Designing a minibinder for a Cytobacillus firmus methyltransferase domain-containing protein

The target, a methyltransferase domain-containing protein from Cytobacillus firmus, possibly shown as a single domain: MESDLFRLLHEKISAVIDTYSADSDTPAFILDAGCGEGSHLEKILGNSRNRTLTGIGLDLSKAGIAQAAKRYKQSIWLVGDLAKSPLADHSMNVILNIFSPSNYKEFKRILVPDGLIIKVVP

The starting minibinder: MDDELEALIEKLEKNGLVYRTEDDDEEAREARELGFVSLRAQIGDSFVWFVFRAKMAEVVRRVLEELQ

Folding the sequences together gives this model.
């Protein structure tokens, strides 16, 4: 069950993403690397004023991804290993990495040159 | 990093809103070797790292202003 513990975090991350993407006239892709059941990504997307954001969640947990896909129909949900992700080079504008391990070589590959990584540490 | 951005970072750091990464932080070193710059902030009870390419000074300034 979700709580208000992360409300400020989600709201501030959304504000940063909105400011970061303010002048873009192209669709922006946001990846949640290690998304679990998808709740962080969905809250961040729900708070954003940028209607052209496309959310993608990636996680090793097949069960977590299946639950996210049932619950959140507007994002793309992928089962996979971040170290060998199916994402194309320079395809993500923002990478969220929330309470999950990082892989900066893979982040560099999939992130557009002017992309932003937002990592949250417990 | 230009002088205005450096001054903003120093102001935020002095007020405890942003932390610079240190050379002995292995994850920050790994990211830096790949061409990233990392800034750390506390938002609520969470620590957040903003990681970006070094040439993004203007975008970084706007992001840091959201943390004030």
């Amino acid at each position: 069950m979700e709580s208000d513990l992360f409300r400020l975090l989600h709201e501030k991350i959304s504000a940063v993403i909105d400011t970061y993407s303010a002048d873009s006239d192209t669709p922006a892709f946001i990846l949640d690397a290690g998304c679990g059941e998808g709740s962080h990504l969905e809250k961040i997307l729900g708070n954003s004023r940028n209607r052209t954001l496309t959310g993608i969640g990636l996680d090793l947990s097949k069960a977590g991804i299946a639950q996210a896909a049932k619950r959140y129909k507007q994002s793309i949900w992928l089962v996979g290993d971040l170290a060998k992700s199916p994402l194309a080079d320079h395809s993500m504008n923002v990478i969220l990495n929330i309470f999950s391990p990082s892989n900066y070589k893979e982040f560099k590959r999939i992130l557009v040159p002017d992309g932003l990584i937002i990592k949250v540490v417990p | 990093m230009d002088d205005e951005l450096e001054a903003l970072i120093e102001k935020l750091e002095k007020n405890g809103l942003v932390y610079r990464t240190e050379d002995d932080d292995e994850e920050a070193r790994e990211a830096r070797e790949l061409g990233f710059v990392s800034l750390r902030a506390q938002i609520g009870d969470s620590f957040v790292w903003f990681v970006f390419r070094a040439k993004m000074a203007e975008v970084v300034r706007r992001v840091l202003e959201e943390l004030q």

Every structure and every change in binding described here is a computed prediction, with no measurement to confirm it.

1. The binder's F36 sits in a loop, resting against target Y104, K108 and I117. F36Y would impair recognition of the target. True? True, recognition is predicted to suffer. Y36 touches target K108 and L111 but leaves Y104 and I117, and the binder's E27 also loses hold of Y104. The added hydroxyl probably fits poorly in this largely nonpolar patch. The starting design remains the running best.

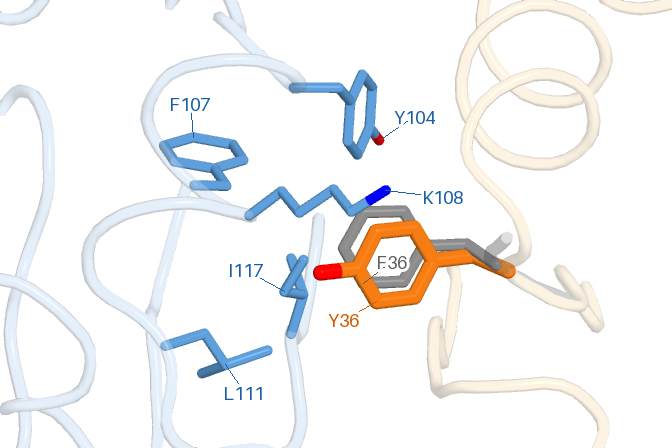
Close-up of F36Y near target Y104, K108, L111 and I117, with the old side chain gray, the new one orange and target residues blue. Throughout, dashed lines are the polar contacts of just the one model drawn; only those that persist from model to model count as bonds in the text.

2. The binder's L34, in helix 2, lies against target Y104, K105 and K108, with a backbone hydrogen bond to K108. Its F47, in strand 2, touches target V121 and pairs with its backbone. With L34Q+F47V, is binding tightened or loosened? Tightened, by the look of the prediction. Q34 keeps all three neighbors without the hydrogen bond, and V47 keeps only the backbone pairing. Glutamine may suit the two lysines, and valine favors strands, but neither mutation is tested alone. Both are carried forward.

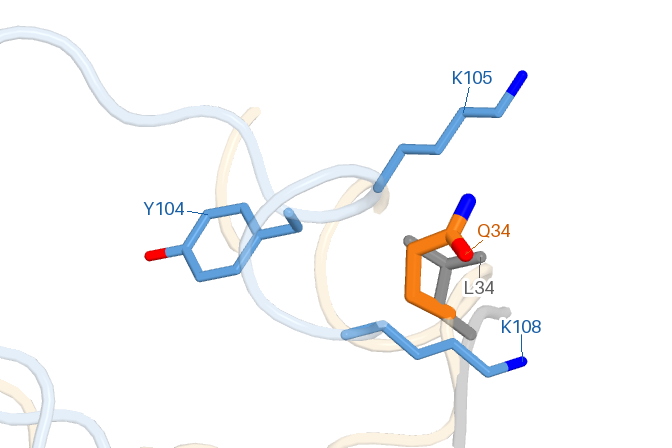
Close-up of L34Q beside target Y104, K105 and K108.

3. In the running best, F36 nestles among target Y104, K108, L111 and I117. Would F36N leave the binder binding any differently? Yes, far more weakly, according to the model. No reliable bound arrangement emerges, so there are no new contacts to read. A small polar amide presumably cannot replace a ring that covers so much nonpolar surface.

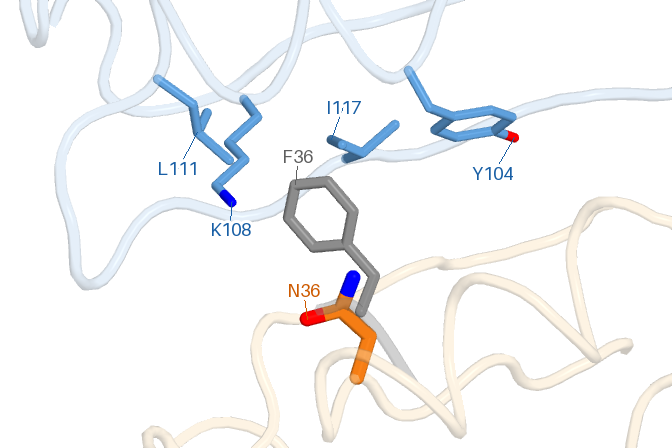
Close-up of F36N laid onto the earlier design's pose, with target Y104, K108, L111 and I117.

4. In binder helix 2, E27 hydrogen bonds to target S102 and Y104 and forms a salt bridge with K119, while E30 only grazes Y104. Good or bad for binding: E27D+E30R? Good, the prediction says. The shorter D27 keeps the Y104 hydrogen bond and still touches K119, but gives up the salt bridge and the bond to S102. R30 is as peripheral as its predecessor. These contacts do not explain the gain, but the pair joins the running best.

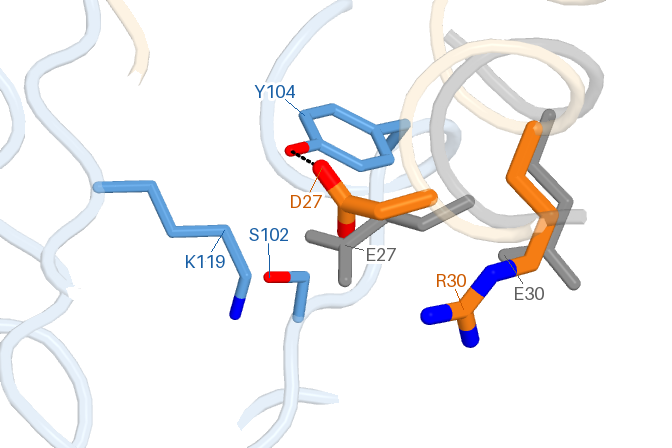
Close-up of E27D+E30R with target S102, Y104 and K119.

5. The binder's Q34 now touches target Y104 and K105, and M56, in helix 3, touches target D114. Q34K+M56F would impair recognition. True? True, modelled recognition is impaired. K34 adds a backbone hydrogen bond to target K108 and F56 reaches P113, but the binder's F36 loses target L111 and its V51 loses Y104. A positive charge beside two target lysines may be costly, as may a ring beside an aspartate.

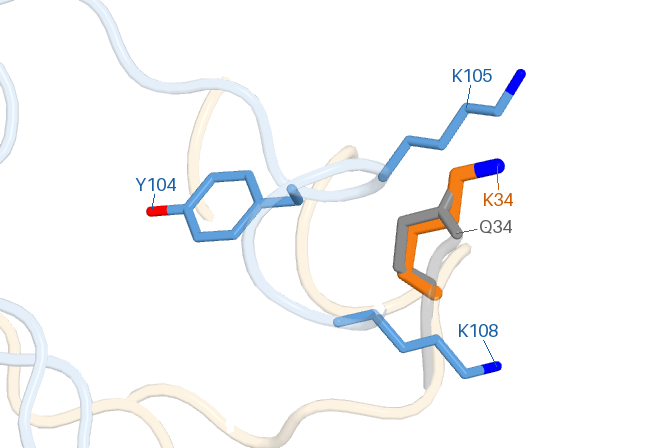
Close-up of Q34K with target Y104, K105 and K108.

6. The binder's V59, in helix 3, leans on target Y20. Does V59K tighten or loosen binding? It is predicted to tighten it. K59 still lies against Y20, hydrogen bonds to its backbone and forms a salt bridge with target D23. Lysine seems to suit this spot because its hydrocarbon stem can meet the ring while its charged tip reaches polar partners. This single mutation is kept.

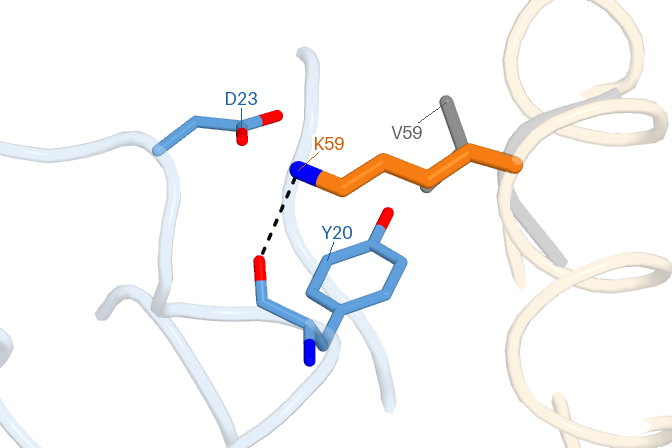
Close-up of V59K with target Y20 and D23.

7. The binder's A31, in helix 2, touches target Y104. V51, in strand 2, touches target Y104 and I117 and pairs with the I117 backbone, while K59 holds target Y20 and D23. Would A31V+V51M+K59Y bind any differently from the running best? Yes, more weakly in the prediction. V31 stays on Y104 and M51 extends to target K119, but Y59 only rests on Y20, and the binder's D27 loses its hydrogen bond to Y104. Crowding around that tyrosine and the missing charge at 59 are both plausible causes.

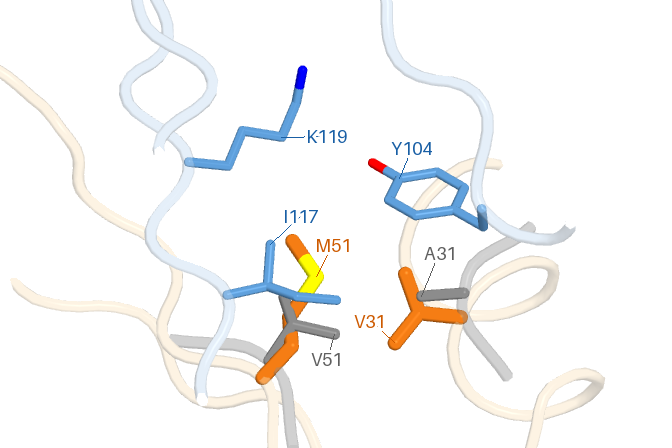
Close-up of V51M and A31V with target Y104, I117 and K119.

8. Binder Q34 lies along target Y104 and K105, and K59 links target Y20 and D23. Is Q34D+K59A good or bad for binding? Bad, as computed. D34 keeps the same neighbors but forms no salt bridge with the nearby lysines. A59 hardly reaches Y20, and the binder's D27 lets go of target Y104 and K119. Removing the lysine may account for the decline, though the aspartate could share the blame.

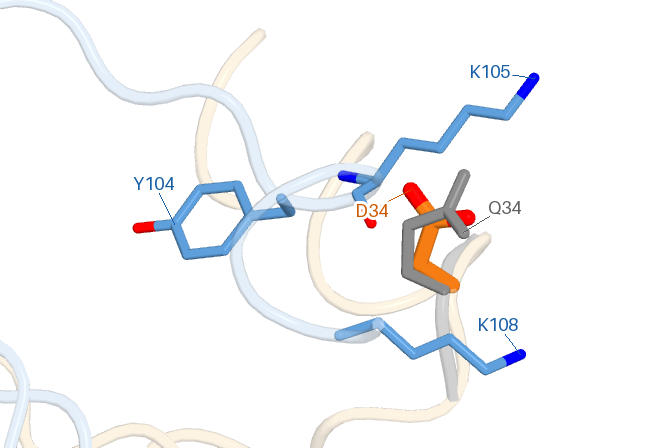
Close-up of Q34D with target Y104, K105 and K108.

9. Along binder strand 2, V47 pairs with the backbone of target V121, V48 touches V120, and F52 covers L116. V47R+V48I+F52K would impair recognition. True? True, and the predicted loss is large. R47 preserves the pairing and I48 still meets V120, but K52 only brushes target D114, G115 and L116. Replacing a ring with a charge over a leucine is the likeliest culprit, although nothing here isolates it.

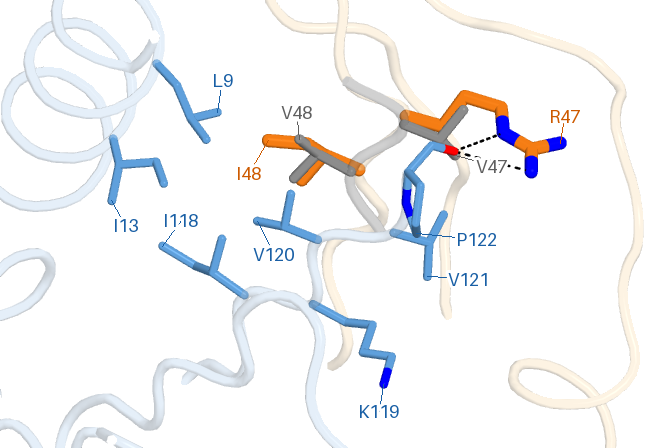
Close-up of V47R and V48I with target L9, I118, V120 and V121.

10. On the same binder strand, V48 meets target V120, and V51 meets target Y104 and I117. With V48R+V51A, is binding tightened or loosened? Greatly loosened, by the look of the model, which finds no convincing way to seat the binder. Arginine would bring a long, charged side chain to a nonpolar surface, and alanine would remove both packing and strand preference. Either could undermine the strand pairing.

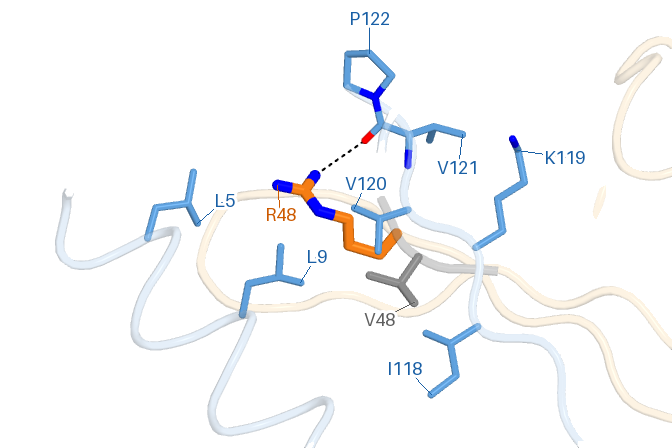
Close-up of V48R with target L5, L9, I118 and V120.

11. The binder's R53, in the loop after strand 2, sits near the like charge of target K108, while K59 engages target Y20 and D23. Would R53I+K59L change how the binder binds? Yes, it is expected to bind much more weakly. I53 settles on target P113, but L59 finds no stable partner, and the binder's V63 loses target T19 and Y20. Any relief from charge repulsion seems outweighed by a looser helix 3.

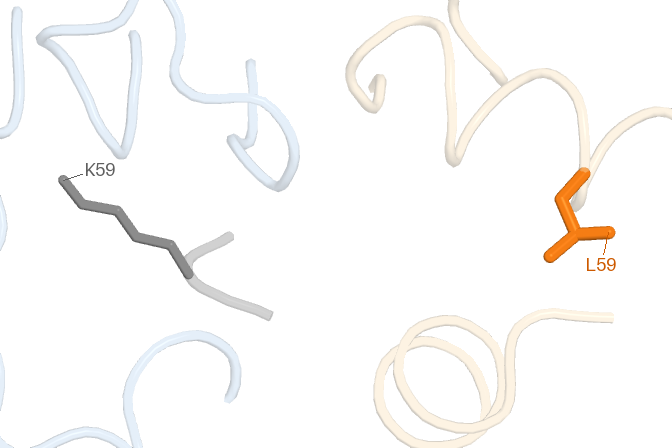
Close-up of K59L, with the old binder laid onto the new pose.

12. Binder F36 contacts target Y104, K108, L111 and I117, and S46, in strand 2, touches target L9. Good or bad for binding: F36M+S46L? Bad, in the prediction. L46 spreads over target L5, L9, F99 and V120, yet M36 misses L111 and the binder's K59 loses its salt bridge to target D23. Flexible methionine may replace the ring poorly, and the extra contacts at 46 do not rescue the design.

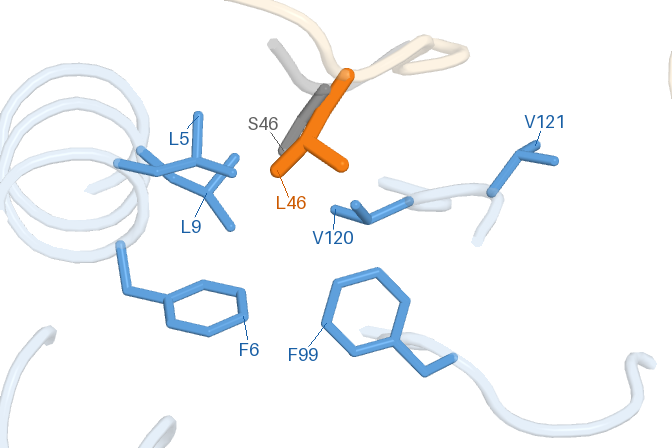
Close-up of S46L with target L5, L9, F99 and V120.

13. The binder's E66, late in helix 3, hydrogen bonds to target T19. E66R would impair recognition. True? Not true; predicted recognition stays about steady. R66 rests against T19 without the hydrogen bond. Since even a charge reversal matters little, this position is probably a tolerant edge of the interface. The running best keeps E66.

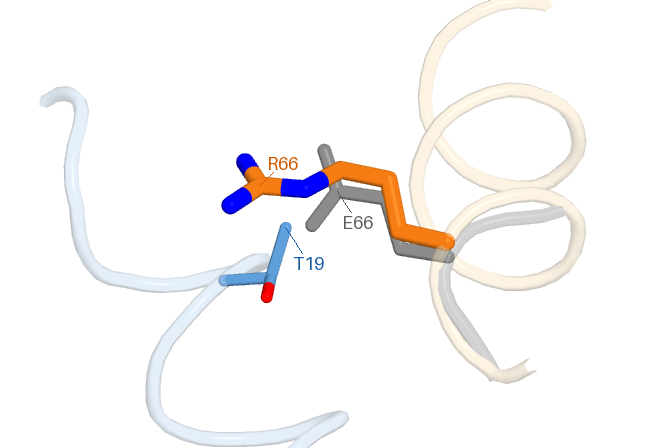
Close-up of E66R with target T19.

14. Binder Q34 and V51 both touch target Y104, with Q34 also on K105 and V51 on I117. Does Q34Y+V51M tighten or loosen binding? It loosens it, the model suggests. Y34 adds target K108 and M51 retains the valine's contacts, but the binder's D27 and F36 no longer pack against Y104. As in design 7, which also carries M51, larger side chains around this tyrosine may displace its other partners.

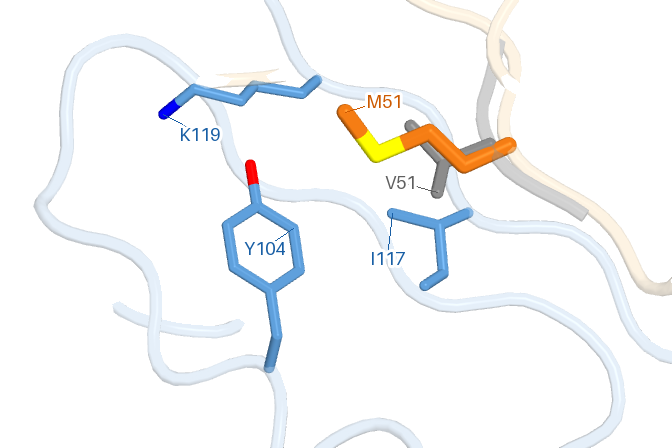
Close-up of V51M with target Y104, I117 and K119.

15. The binder's R30 skims target Y104, and V48 touches target V120. Would R30E+V48H bind any differently from the running best? No, essentially no differently, as modelled. E30 remains marginal, and H48 still lies on V120. Unless the two effects cancel, the charge at 30 matters little and position 48 can accept a moderately polar ring. Neither mutation is kept.

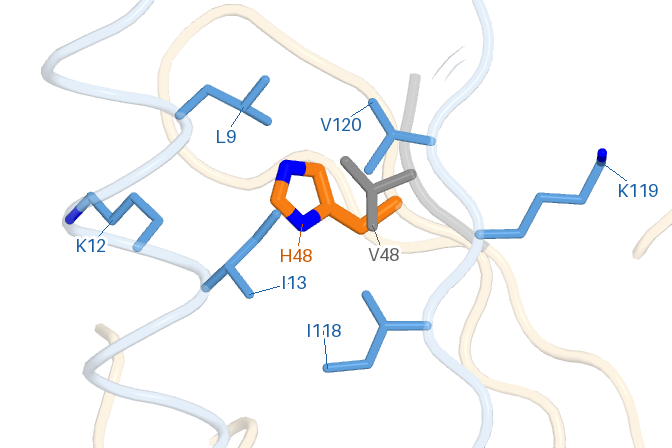
Close-up of V48H with target L9, K12, I118 and V120.

16. Binder V51 sits on target Y104 and I117, M56 touches target D114, and E66 hydrogen bonds to target T19. Good or bad for binding: V51I+M56A+E66Q? Good, by the prediction. I51 adds target K119, while A56 and Q66 preserve their predecessors' contacts. The binder's R53 now hydrogen bonds to the backbone of target L111 and V112, although K59 loses its polar links to Y20 and D23. Isoleucine may add packing while retaining the branched, strand-friendly shape that methionine and alanine lack, but the credit cannot be divided. All three are carried forward.

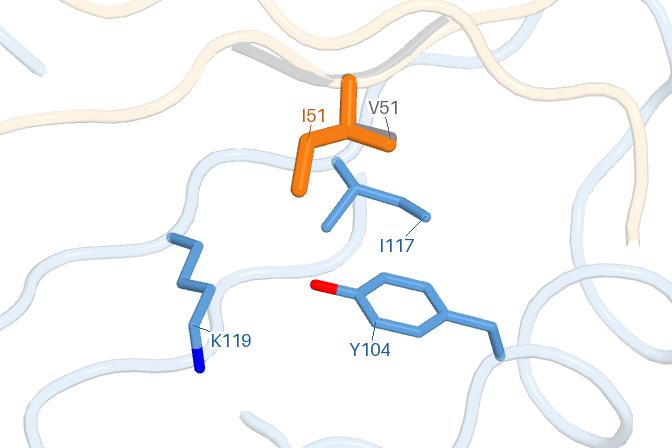
Close-up of V51I with target Y104, I117 and K119.

17. Binder F36 fills its patch among target Y104, K108, L111 and I117. R53 grips the target loop from L111 to P113, and K55, in helix 3, touches target P113 and D114. F36L+R53A+K55N would impair recognition. True? True, and severely so in the model. L36 keeps only K108, while A53 and N55 scarcely reach the loop. Two neighboring footholds appear to weaken at once.

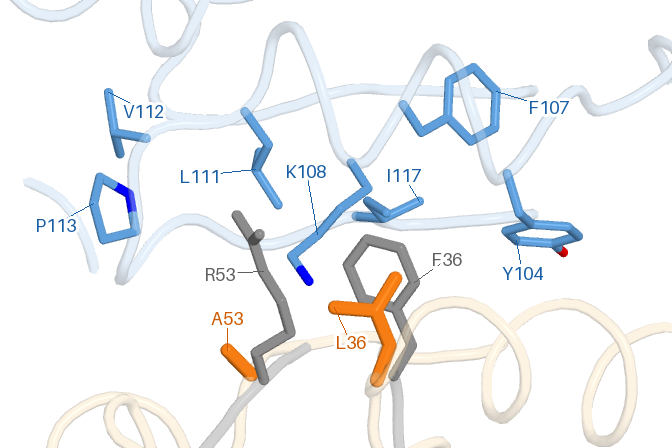
Close-up of F36L and R53A with target Y104, K108, L111, V112, P113 and I117.

18. The running best again has R53 on target L111, V112 and P113, and K55 on P113 and D114. With just R53A+K55N, is binding tightened or loosened? Loosened in the prediction, though less than in design 17. A53 cannot make arginine's hydrogen bonds, and N55 touches only D114, so the long basic side chains probably help hold this loop. The two designs differ only at 36, which attributes the extra loss in design 17 to F36L.

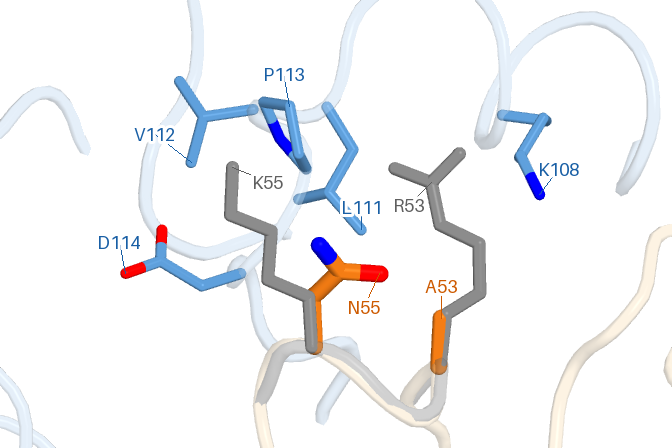
Close-up of R53A+K55N with target L111, V112, P113 and D114.

The overall best is design 16, which carries E27D+E30R+L34Q+F47V+V51I+M56A+V59K+E66Q. It has a confidently modelled interface and is predicted to bind far better than the starting design.

Its sequence: MDDELEALIEKLEKNGLVYRTEDDDEDARRAREQGFVSLRAQIGDSVVWFIFRAKAAEKVRRVLEQLQ

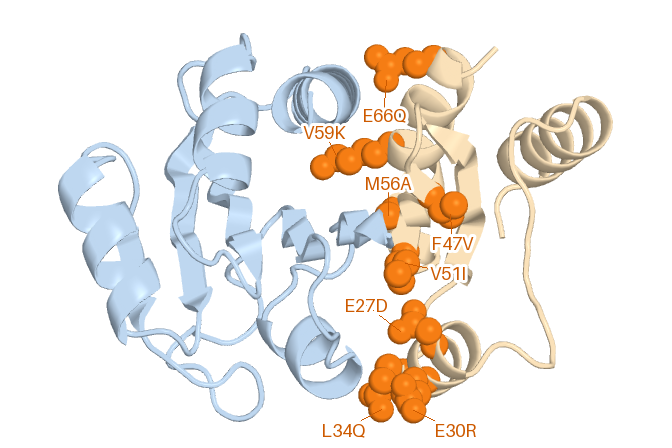
The whole final complex, with the target pale blue, the binder pale orange and side chains that differ from the start as orange spheres.

The predictions favor a binder whose strand pairs, through positions 47, 49 and 51, with the backbone of target V121, K119 and I117. The best design has branched, nonpolar side chains at 47 and 51, and rings at 50 and 52 over target V16 and L116. The clearest preference is phenylalanine at binder 36, among target Y104, K108, L111 and I117, since every design replacing it fares worse.

Around that core, the predictions favor modest side chains near target Y104, such as the binder's D27, A31 and Q34. They also favor long basic ones: R53 and K55 along the target's L111 to D114 loop, and K59 against target Y20, with a salt bridge to D23 or, in the best design, D114. Binder positions 30 and 66 appear tolerant.

The models argue against replacing F36 or K59, or shortening R53 and K55 together. Charges at 48 or 52, methionine or alanine at 51, and a charged or bulky residue at 34 also look risky, though each appears only alongside other mutations. Extra contacts at one position are no sure sign of a predicted gain when established ones slip elsewhere.